The target, a PRC-barrel domain-containing protein from a Thermoplasmata archaeon: MPAFKMEDLRNKPVFDNNGVHVGEIILTQQDKKTKLVRIAQLQIDPNLKIKYPNINRSVISLDLNIVSVDPTTKKVSLVKTVEELSSFWK

The starting antibody Fv: VH: QVQLQQSGPELVKPGVSVKISCKASGYTFTDYDIYWVKQRPGQGLEWIGWIIFDNGRTKYNEKFKGKATLTADTSSSTASMQLSSLTSEDSAVYFCARQGDEDDDYWGQGTSVTVSS VL: DIVLTQSPASLAVSLGQRATISCRASESVSFLTLIGLNWYQQKPGQPPKLLIYRGSELASGIPARFSGSGSRTDFTLTINPVEADDVATYYCQQYFDVPYTFGSGTKLEIK

Structure prediction before any mutation:
Amino acid sequence: MPAFKMEDLRNKPVFDNNGVHVGEIILTQQDKKTKLVRIAQLQIDPNLKIKYPNINRSVISLDLNIVSVDPTTKKVSLVKTVEELSSFWK
Amino acid sequence: QVQLQQSGPELVKPGVSVKISCKASGYTFTDYDIYWVKQRPGQGLEWIGWIIFDNGRTKYNEKFKGKATLTADTSSSTASMQLSSLTSEDSAVYFCARQGDEDDDYWGQGTSVTVSS
Amino acid sequence: DIVLTQSPASLAVSLGQRATISCRASESVSFLTLIGLNWYQQKPGQPPKLLIYRGSELASGIPARFSGSGSRTDFTLTINPVEADDVATYYCQQYFDVPYTFGSGTKLEIK
């Protein structure tokens, strides 16, 4: 199970595996005891929905197993591309 | 101890606006979001929207866009909600609440708004 | 929006007996081990009070006679045994999808 702190994800822009801007995390909730994020909800960039019209959701709950945070730059990325994920966002 | 203190009840005429405040204490204000809930008798609870203090963005339930305007003043640790163009449908108790821990349970005491002709 | 429908709308239970309240979601509010469902208790003139989160996790300070179960679209709050202090309205609320939504409510009375 990946382990992220609120500061790693809260309000961060998110990019896919090709560096495409996917959206911004607009809601995060953590476990009070561990201080690890359990919920991260991503508002999808409207321009992405134009390019990928099968994406119907405006907000999604992120699968944290596909999220990575660069330890130096703090960039939040998905380990998959929008093409690979778009059918799950309809 | 975390506390959210709301402003007092409002009795207003249709067509005016009202501003409800929610003053937070006992935690670092910008580490958590504040959201608002409307409760009418017999109508249950409705999530209005929230403000993301870290970047100042507001998000709304589509039903409340144009009705509610959310703001915050970090220097006074106060979130506010303005309700515009009031009608009898806006008569309700309004709550602010903290959001960030999955089991968060910190609510304001509620603010009654009564719109009477 | 995910609609949460509670049943029954009201119930009367004798002290010491079991109360069972159902919440049905119009779409799944769970995925794998993630369950985004709360139960709240609300008494007149008070804000809601969290009883259960994650569908089944007991909130801090809540007695173990409250329990939650279920997944996907079907959830249950159980109060066993019912005590006089339990007279209230109970709401489920989902935090799986935006906007977050509340159930229709269930009023519990002692008969």
């Amino acid at each position: 199970m990946p382990a992220f702190k609120m500061e790693d994800l809260r309000n961060k822009p998110v990019f896919d595996n090709n560096g495409v801007h996917v959206g911004e995390i607009i809601l995060t909730q953590q476990d009070k005891k561990t201080k690890l994020v359990r919920i991260a909800q991503l508002q999808i960039d409207p321009n992405l929905k134009i390019k990928y019209p099968n994406i119907n959701r405006s907000v999604i709950s992120l699968d944290l197993n596909i999220v990575s945070v660069d330890p130096t730059t703090k960039k939040v990325s998905l380990v998959k591309t929008v093409e690979e994920l778009s059918s799950f966002w309809k | 101890q975390v506390q959210l203190q709301q402003s007092g009840p409002e009795l207003v005429k249709p067509g005016v606006s009202v501003k409800i405040s929610c003053k937070a204490s006992g935690y670092t204000f910008t580490d958590y979001d504040i959201y608002w809930v409307k409760q009418r008798p017999g109508q249950g609870l409705e999530w209005i929207g929230w403000i993301i203090f870290d970047n100042g963005r507001t998000k709304y339930n589509e039903k409340f866009k144009g009705k509610a305007t959310l703001t915050a003043d970090t220097s006074s640790s106060t979130a506010s909600m303005q309700l515009s163009s009031l009608t009898s449908e806006d008569s309700a108790v309004y709550f602010c609440a903290r959001q960030g821990d999955e089991d968060d349970d910190y609510w304001g005491q509620g603010t009654s708004v009564t719109v009477s002709s | 929006d995910i609609v949460l429908t509670q049943s029954p709308a009201s119930l009367a239970v004798s002290l010491g007996q079991r109360a069972t309240i159902s919440c049905r979601a119009s779409e799944s509010v769970s995925f794998l081990t993630l369950i985004g469902l709360n139960w709240y208790q609300q008494k007149p003139g008070q804000p809601p009070k969290l009883l259960i989160y994650r569908g089944s996790e007991l909130a801090s300070g809540i007695p173990a006679r409250f329990s939650g179960s279920g997944s996907r679209t079907d959830f249950t709050l159980t109060i066993n045994p019912v005590e006089a202090d339990d007279v209230a309205t109970y709401y489920c609320q989902q935090y799986f999808d935006v906007p977050y939504t509340f159930g229709s409510g269930t009023k519990l009375e002692i008969k």

Antibody residues are marked HC (heavy chain) or LC (light chain), and unmarked residues belong to the target. Numbering runs sequentially along each chain. All structures and outcomes here were predicted by computation, and none was checked in the laboratory.

The site lay across the target's strands. CDR-H3 paired its backbone with Gln30 and set acidic side chains against Lys32 and Arg38. CDR-H2 covered Ile26 and Leu27, CDR-H1 reached Arg10, and CDR-L3 met Gln41, Arg57, Val59 and Ser61. Each variant was compared with the parent sequence, meaning the best design up to that point.

The first variant combined HC Asp101Tyr and HC Asp103Tyr in CDR-H3, and predicted affinity was much lower. HC Asp101 had hydrogen-bonded to Gln30, and HC Asp103 had formed a salt bridge with Lys32. The variant could not be placed reliably, but bulky neutral rings probably suited this charged patch poorly.

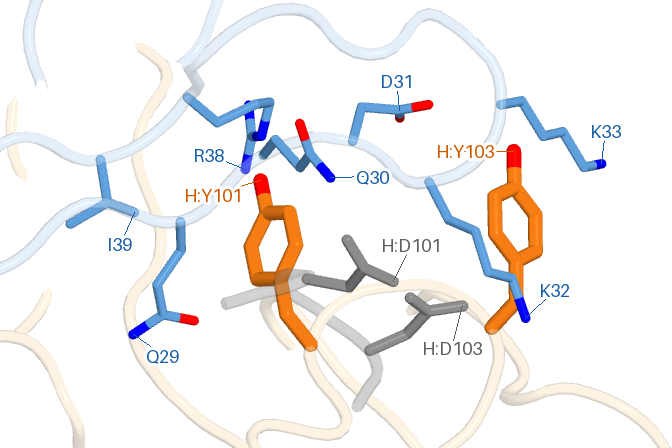
HC Asp101Tyr and HC Asp103Tyr are overlaid on the parent's pose near Gln30 and Lys32, with old side chains gray, new ones orange and target residues blue. Only one of the repeated predictions is pictured each time, with dashes for its possible hydrogen bonds; a bond that most other predictions lack is treated as absent in the text.

With LC Leu34Ser and LC Tyr100Arg, predicted affinity decreased. In CDR-L1, LC Leu34 had rested against Ile39, while LC Tyr100 in CDR-L3 had covered Leu27 and hydrogen-bonded to Gln29 and Gln41. Both replacements only grazed the target, so either could have been responsible.

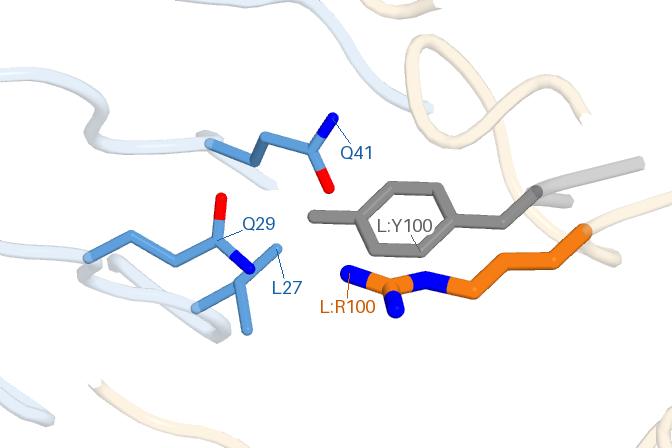
LC Tyr100Arg is shown with Leu27, Gln29 and Gln41.

LC Leu34Val alone left predicted affinity about the same, and it was not kept. The shorter valine hardly reached Arg38 and Ile39, suggesting that close packing here contributed little at this stage.

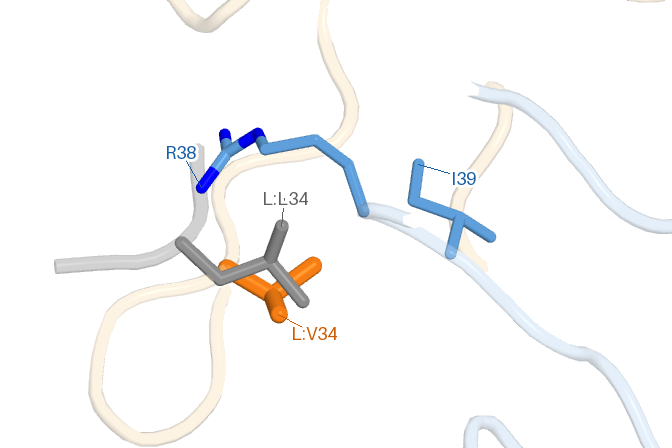
LC Leu34Val appears beside Arg38 and Ile39.

The variant carrying HC Tyr32His and HC Lys59Asp was expected to be a much weaker binder. Either ring at HC position 32 made only glancing contact. In CDR-H2, HC Lys59 had lain against Ile26 and hydrogen-bonded to Gln43, whereas the short, oppositely charged aspartate found no lasting partner. That loss was a plausible cause, though the swaps were not separated.

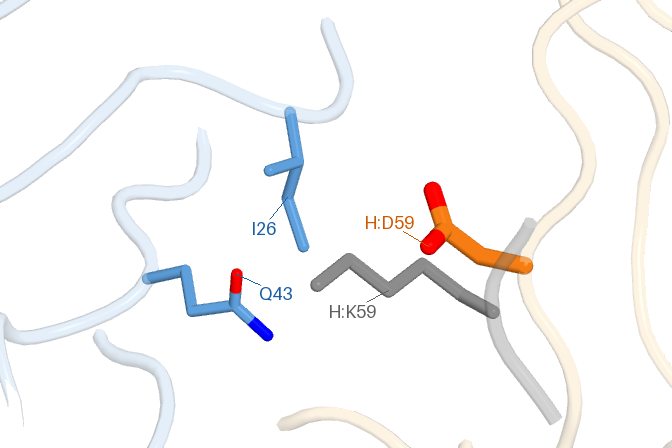
HC Lys59Asp is drawn with Ile26 and Gln43.

Next came HC Asp31Ser and HC Gln99Leu, and predicted affinity increased. The serine gave up a backbone hydrogen bond to Arg10. In CDR-H3, the leucine settled against Leu27 and Gln29, which the glutamine had only brushed, so a nonpolar side chain seemed to fit this surface better. Both swaps entered the parent sequence.

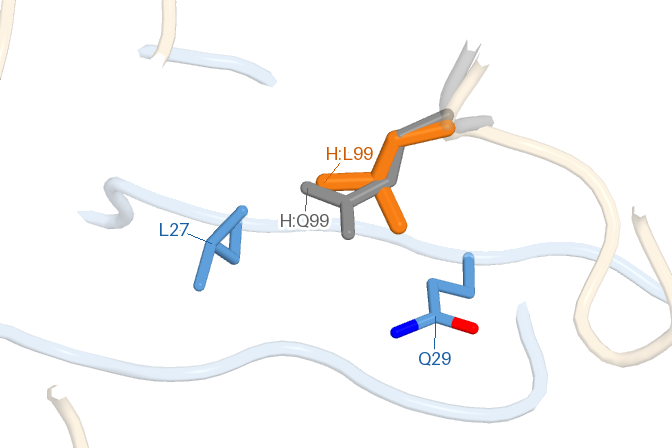
HC Gln99Leu is shown beside Leu27 and Gln29.

Pairing HC Asp101Asn with LC Asp97Met made little difference to predicted affinity. The asparagine preserved the contacts with Gln30 and Lys32, suggesting that charge was dispensable there. The methionine stayed against Arg57 but could not form the aspartate's salt bridge. Neither swap was kept.

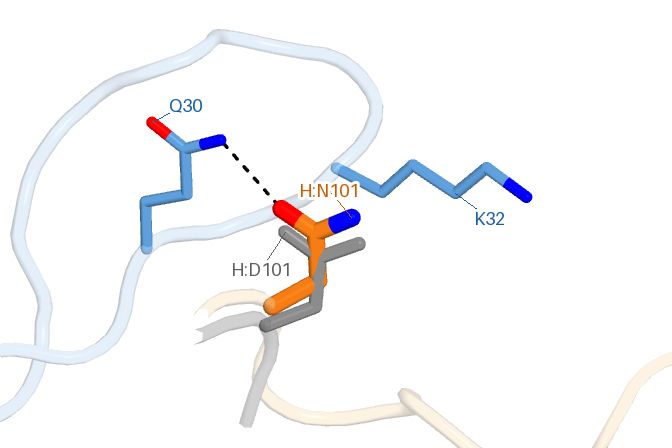
HC Asp101Asn appears with Gln30 and Lys32.

After the single swap HC Asp103Ile, predicted affinity decreased sharply. Isoleucine could not replace the salt bridge to Lys32, and no dependable binding arrangement emerged. Together with the tyrosine variant, this argued against large hydrophobic side chains here.

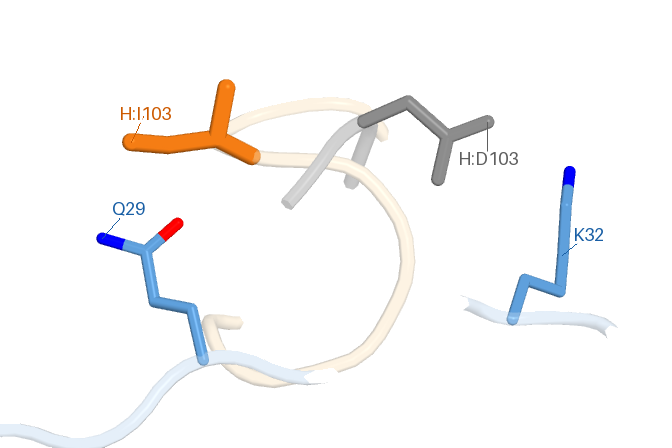
HC Asp103Ile is overlaid on the parent's pose near Gln29 and Lys32.

For HC Glu102Gly, predicted affinity was far lower. The glutamate had paired its backbone with Gln30, formed a salt bridge with Arg38 and touched Ile39. The variant's placement was uncertain, but glycine removed the side chain and may also have made the loop too flexible.

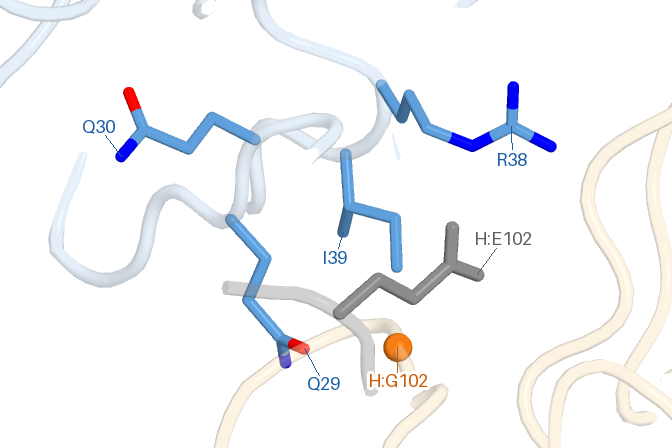
HC Glu102Gly is overlaid on the parent's pose near Gln30, Arg38 and Ile39.

The LC Asp97Ser variant was expected to be a stronger binder. In CDR-L3, the serine remained against Arg57 and traded the salt bridge for a hydrogen bond to the Val59 backbone. Methionine had also removed the charge, with no gain in its paired variant, so serine's small size or hydroxyl probably mattered. This became the parent sequence.

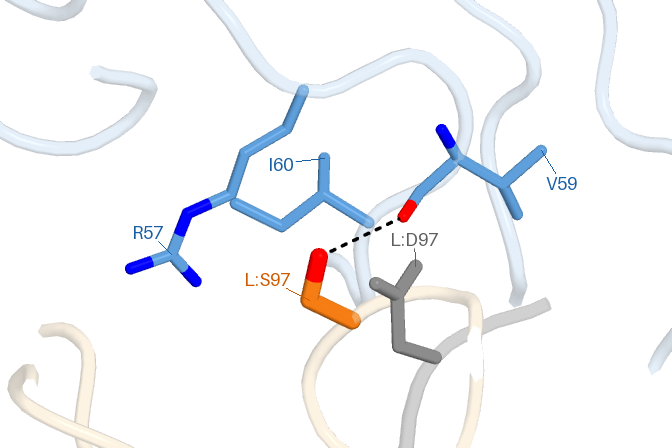
LC Asp97Ser is drawn with Arg57, Val59 and Ile60.

HC Arg57Lys with LC Leu34Tyr gave a lower predicted affinity. The lysine retained the salt bridge to Glu24 but lost arginine's contact with Ile26. The tyrosine still met Ile39, Ser61 and Asp63, exchanging a backbone hydrogen bond to Asp63 for a hydrogen bond to Ser61. Either loss could have contributed.

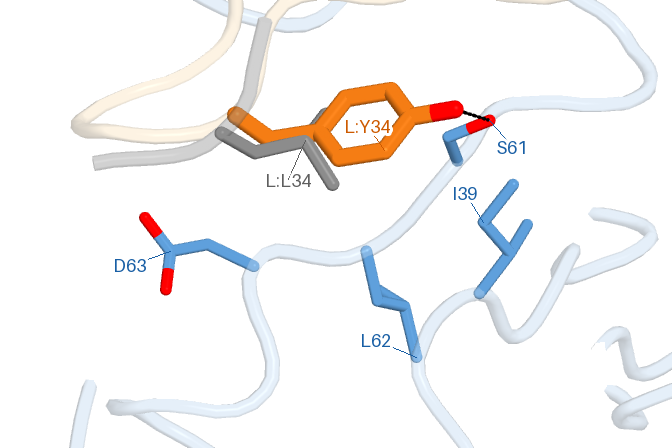
LC Leu34Tyr is shown among Ile39, Ser61, Leu62 and Asp63.

When HC Phe53Asp was combined with LC Leu34His, predicted affinity decreased. In CDR-H2, the phenylalanine had leaned on Met6 and Arg10, while the aspartate held on to neither. The histidine lost the Ser61 contact and the backbone bond to Asp63. Reduced nonpolar packing at either position may have been the cost.

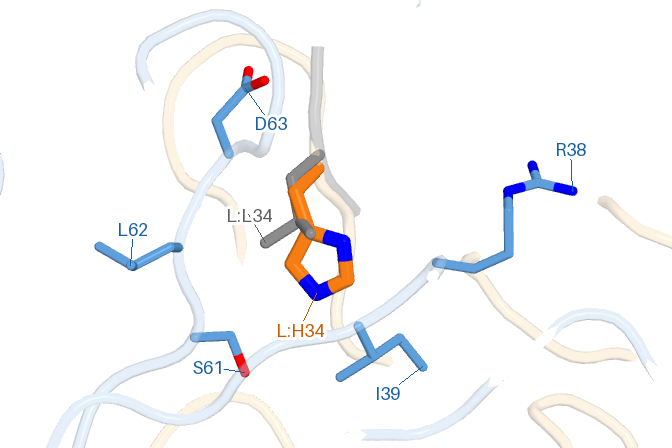
LC Leu34His appears near Ile39, Ser61 and Asp63.

HC Leu99Gln and LC Ser97Asp restored two starting residues, and predicted affinity was much lower. The salt bridge to Arg57 returned, but the bond to Val59 disappeared and the glutamine merely skimmed Leu27. The ion pair apparently could not make up for the lost packing and hydrogen bonding.

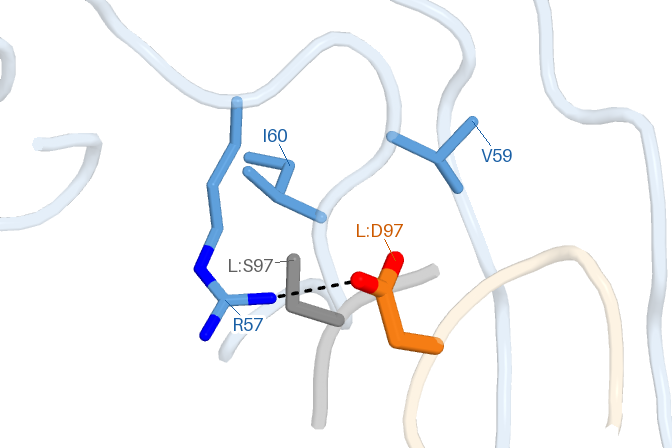
LC Ser97Asp is shown with Arg57, Val59 and Ile60.

Combining LC Arg54Ala with LC Tyr95Trp produced a variant expected to be a far weaker binder. In CDR-L2, the arginine had hydrogen-bonded to the Arg38 backbone despite their like charges. In CDR-L3, the tyrosine had rested on Ile39 while its backbone bonded to Gln41 and Ser61. The variant could not be positioned with confidence, so the cause remained unclear. Alanine may have cost the bond to Arg38, or the larger tryptophan may have crowded the interface.

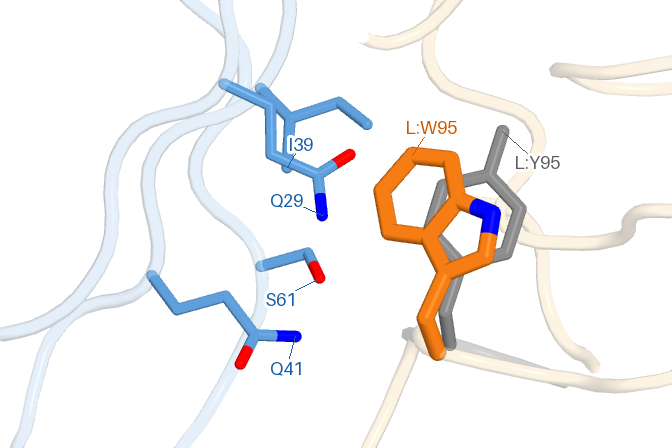
LC Tyr95Trp is drawn with Gln29, Ile39, Gln41 and Ser61.

The reversal HC Ser31Asp left predicted affinity essentially unchanged, and serine stayed. Neither residue engaged the target consistently in this background. This pointed to HC Gln99Leu as the source of the earlier paired gain.

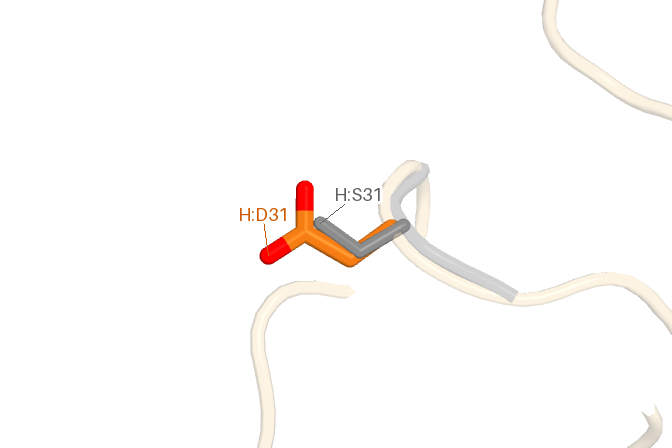
HC Ser31Asp is shown with no target residue near enough to draw.

With LC Phe31Met and LC Leu32Phe in CDR-L1, predicted affinity was higher. The methionine kept Asp63 and Phe88 but released Ile66 and Leu85. Where LC Leu32 had reached only Asp63, the new ring also met Ile66, Lys80, Leu85 and Phe88. Shifting the aromatic ring along the loop seemed to cover this largely hydrophobic patch better. The swaps were carried forward as a pair.

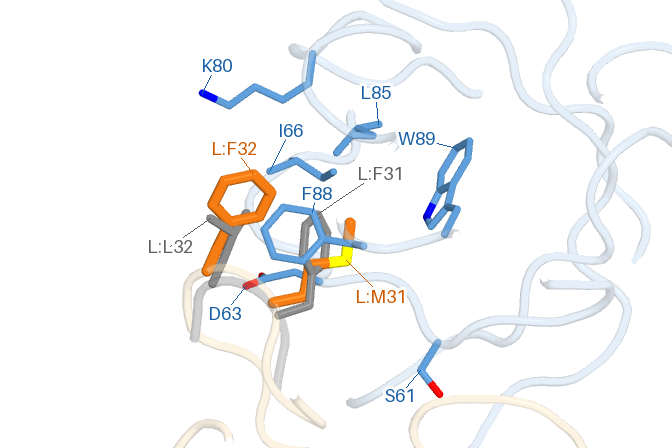
LC Phe31Met and LC Leu32Phe are drawn with Asp63, Ile66, Lys80, Leu85 and Phe88.

A variant with HC Ile52Leu and LC Thr33Asn was expected to bind about as well as the parent sequence, and it was not adopted. Leucine covered Ile26 and Leu27 as isoleucine had. Asparagine kept the backbone bond to Asp63 but lost threonine's side-chain bonds to Asp63 and Asn65, apparently at little net cost.

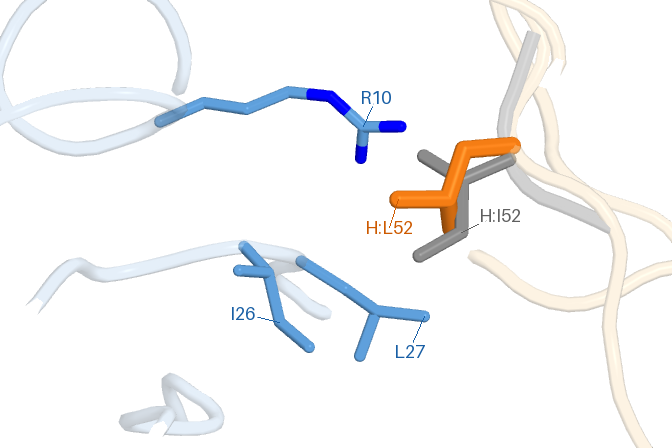
HC Ile52Leu appears with Arg10, Ile26 and Leu27.

LC Ser60Trp and LC Val98Trp together gave a similar predicted affinity, leaving the parent sequence in place. In CDR-L2, tryptophan replaced a hydrogen bond to Lys32 with packing against Lys32 and Lys33. In CDR-L3, it reproduced valine's backbone pairing and contact with Val59, so the extra bulk seemed to add little.

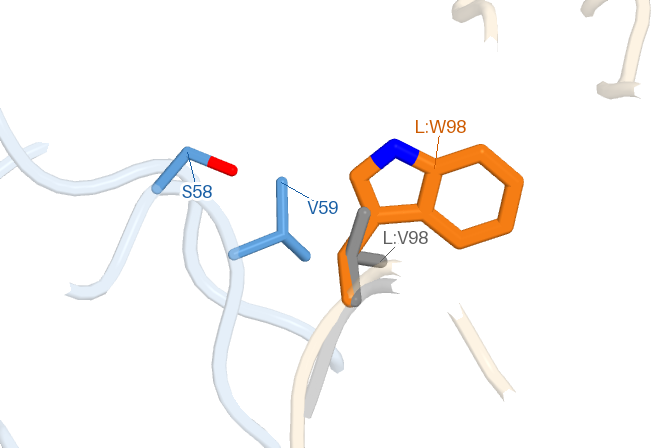
LC Val98Trp is shown beside Ser58 and Val59.

The best design overall carried HC Asp31Ser, HC Gln99Leu, LC Phe31Met, LC Leu32Phe and LC Asp97Ser. Its predicted affinity was much higher than that of the starting antibody, and its interface was modelled with confidence.

The final sequence: VH: QVQLQQSGPELVKPGVSVKISCKASGYTFTSYDIYWVKQRPGQGLEWIGWIIFDNGRTKYNEKFKGKATLTADTSSSTASMQLSSLTSEDSAVYFCARLGDEDDDYWGQGTSVTVSS VL: DIVLTQSPASLAVSLGQRATISCRASESVSMFTLIGLNWYQQKPGQPPKLLIYRGSELASGIPARFSGSGSRTDFTLTINPVEADDVATYYCQQYFSVPYTFGSGTKLEIK

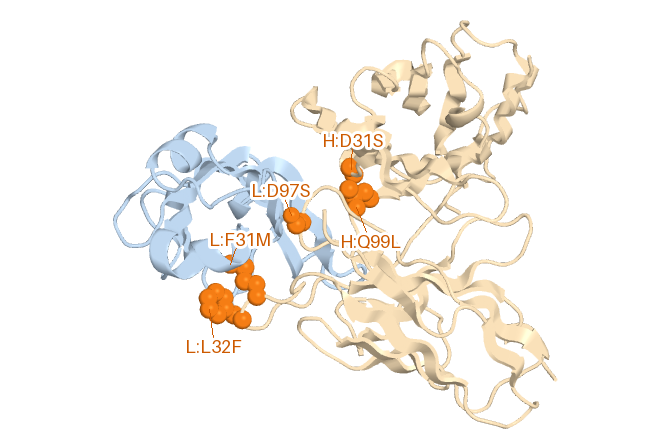
The final complex is shown with the target pale blue, the antibody pale orange and side chains that differ from the start as orange spheres.

Against this target, the predictions favored a CDR-H3 that paired its backbone with Gln30 and offered acidic side chains to the basic patch, above all HC Glu102 at Arg38 and HC Asp103 at Lys32. They also favored nonpolar cover: HC Leu99 over Leu27 and Gln29, and the LC Met31 and LC Phe32 pair on the patch around Phe88. At LC position 97, a small polar serine did best, although its bond to Val59 did not persist in the final model. Leucine or valine sufficed at LC position 34.

The clearest things to avoid were glycine at HC position 102 and a hydrophobic residue at HC position 103. With less certainty, because they were changed only in paired swaps, the predictions also favored keeping the aromatic HC Phe53, LC Tyr95 and LC Tyr100 and the long basic side chains of HC Arg57, HC Lys59 and LC Arg54.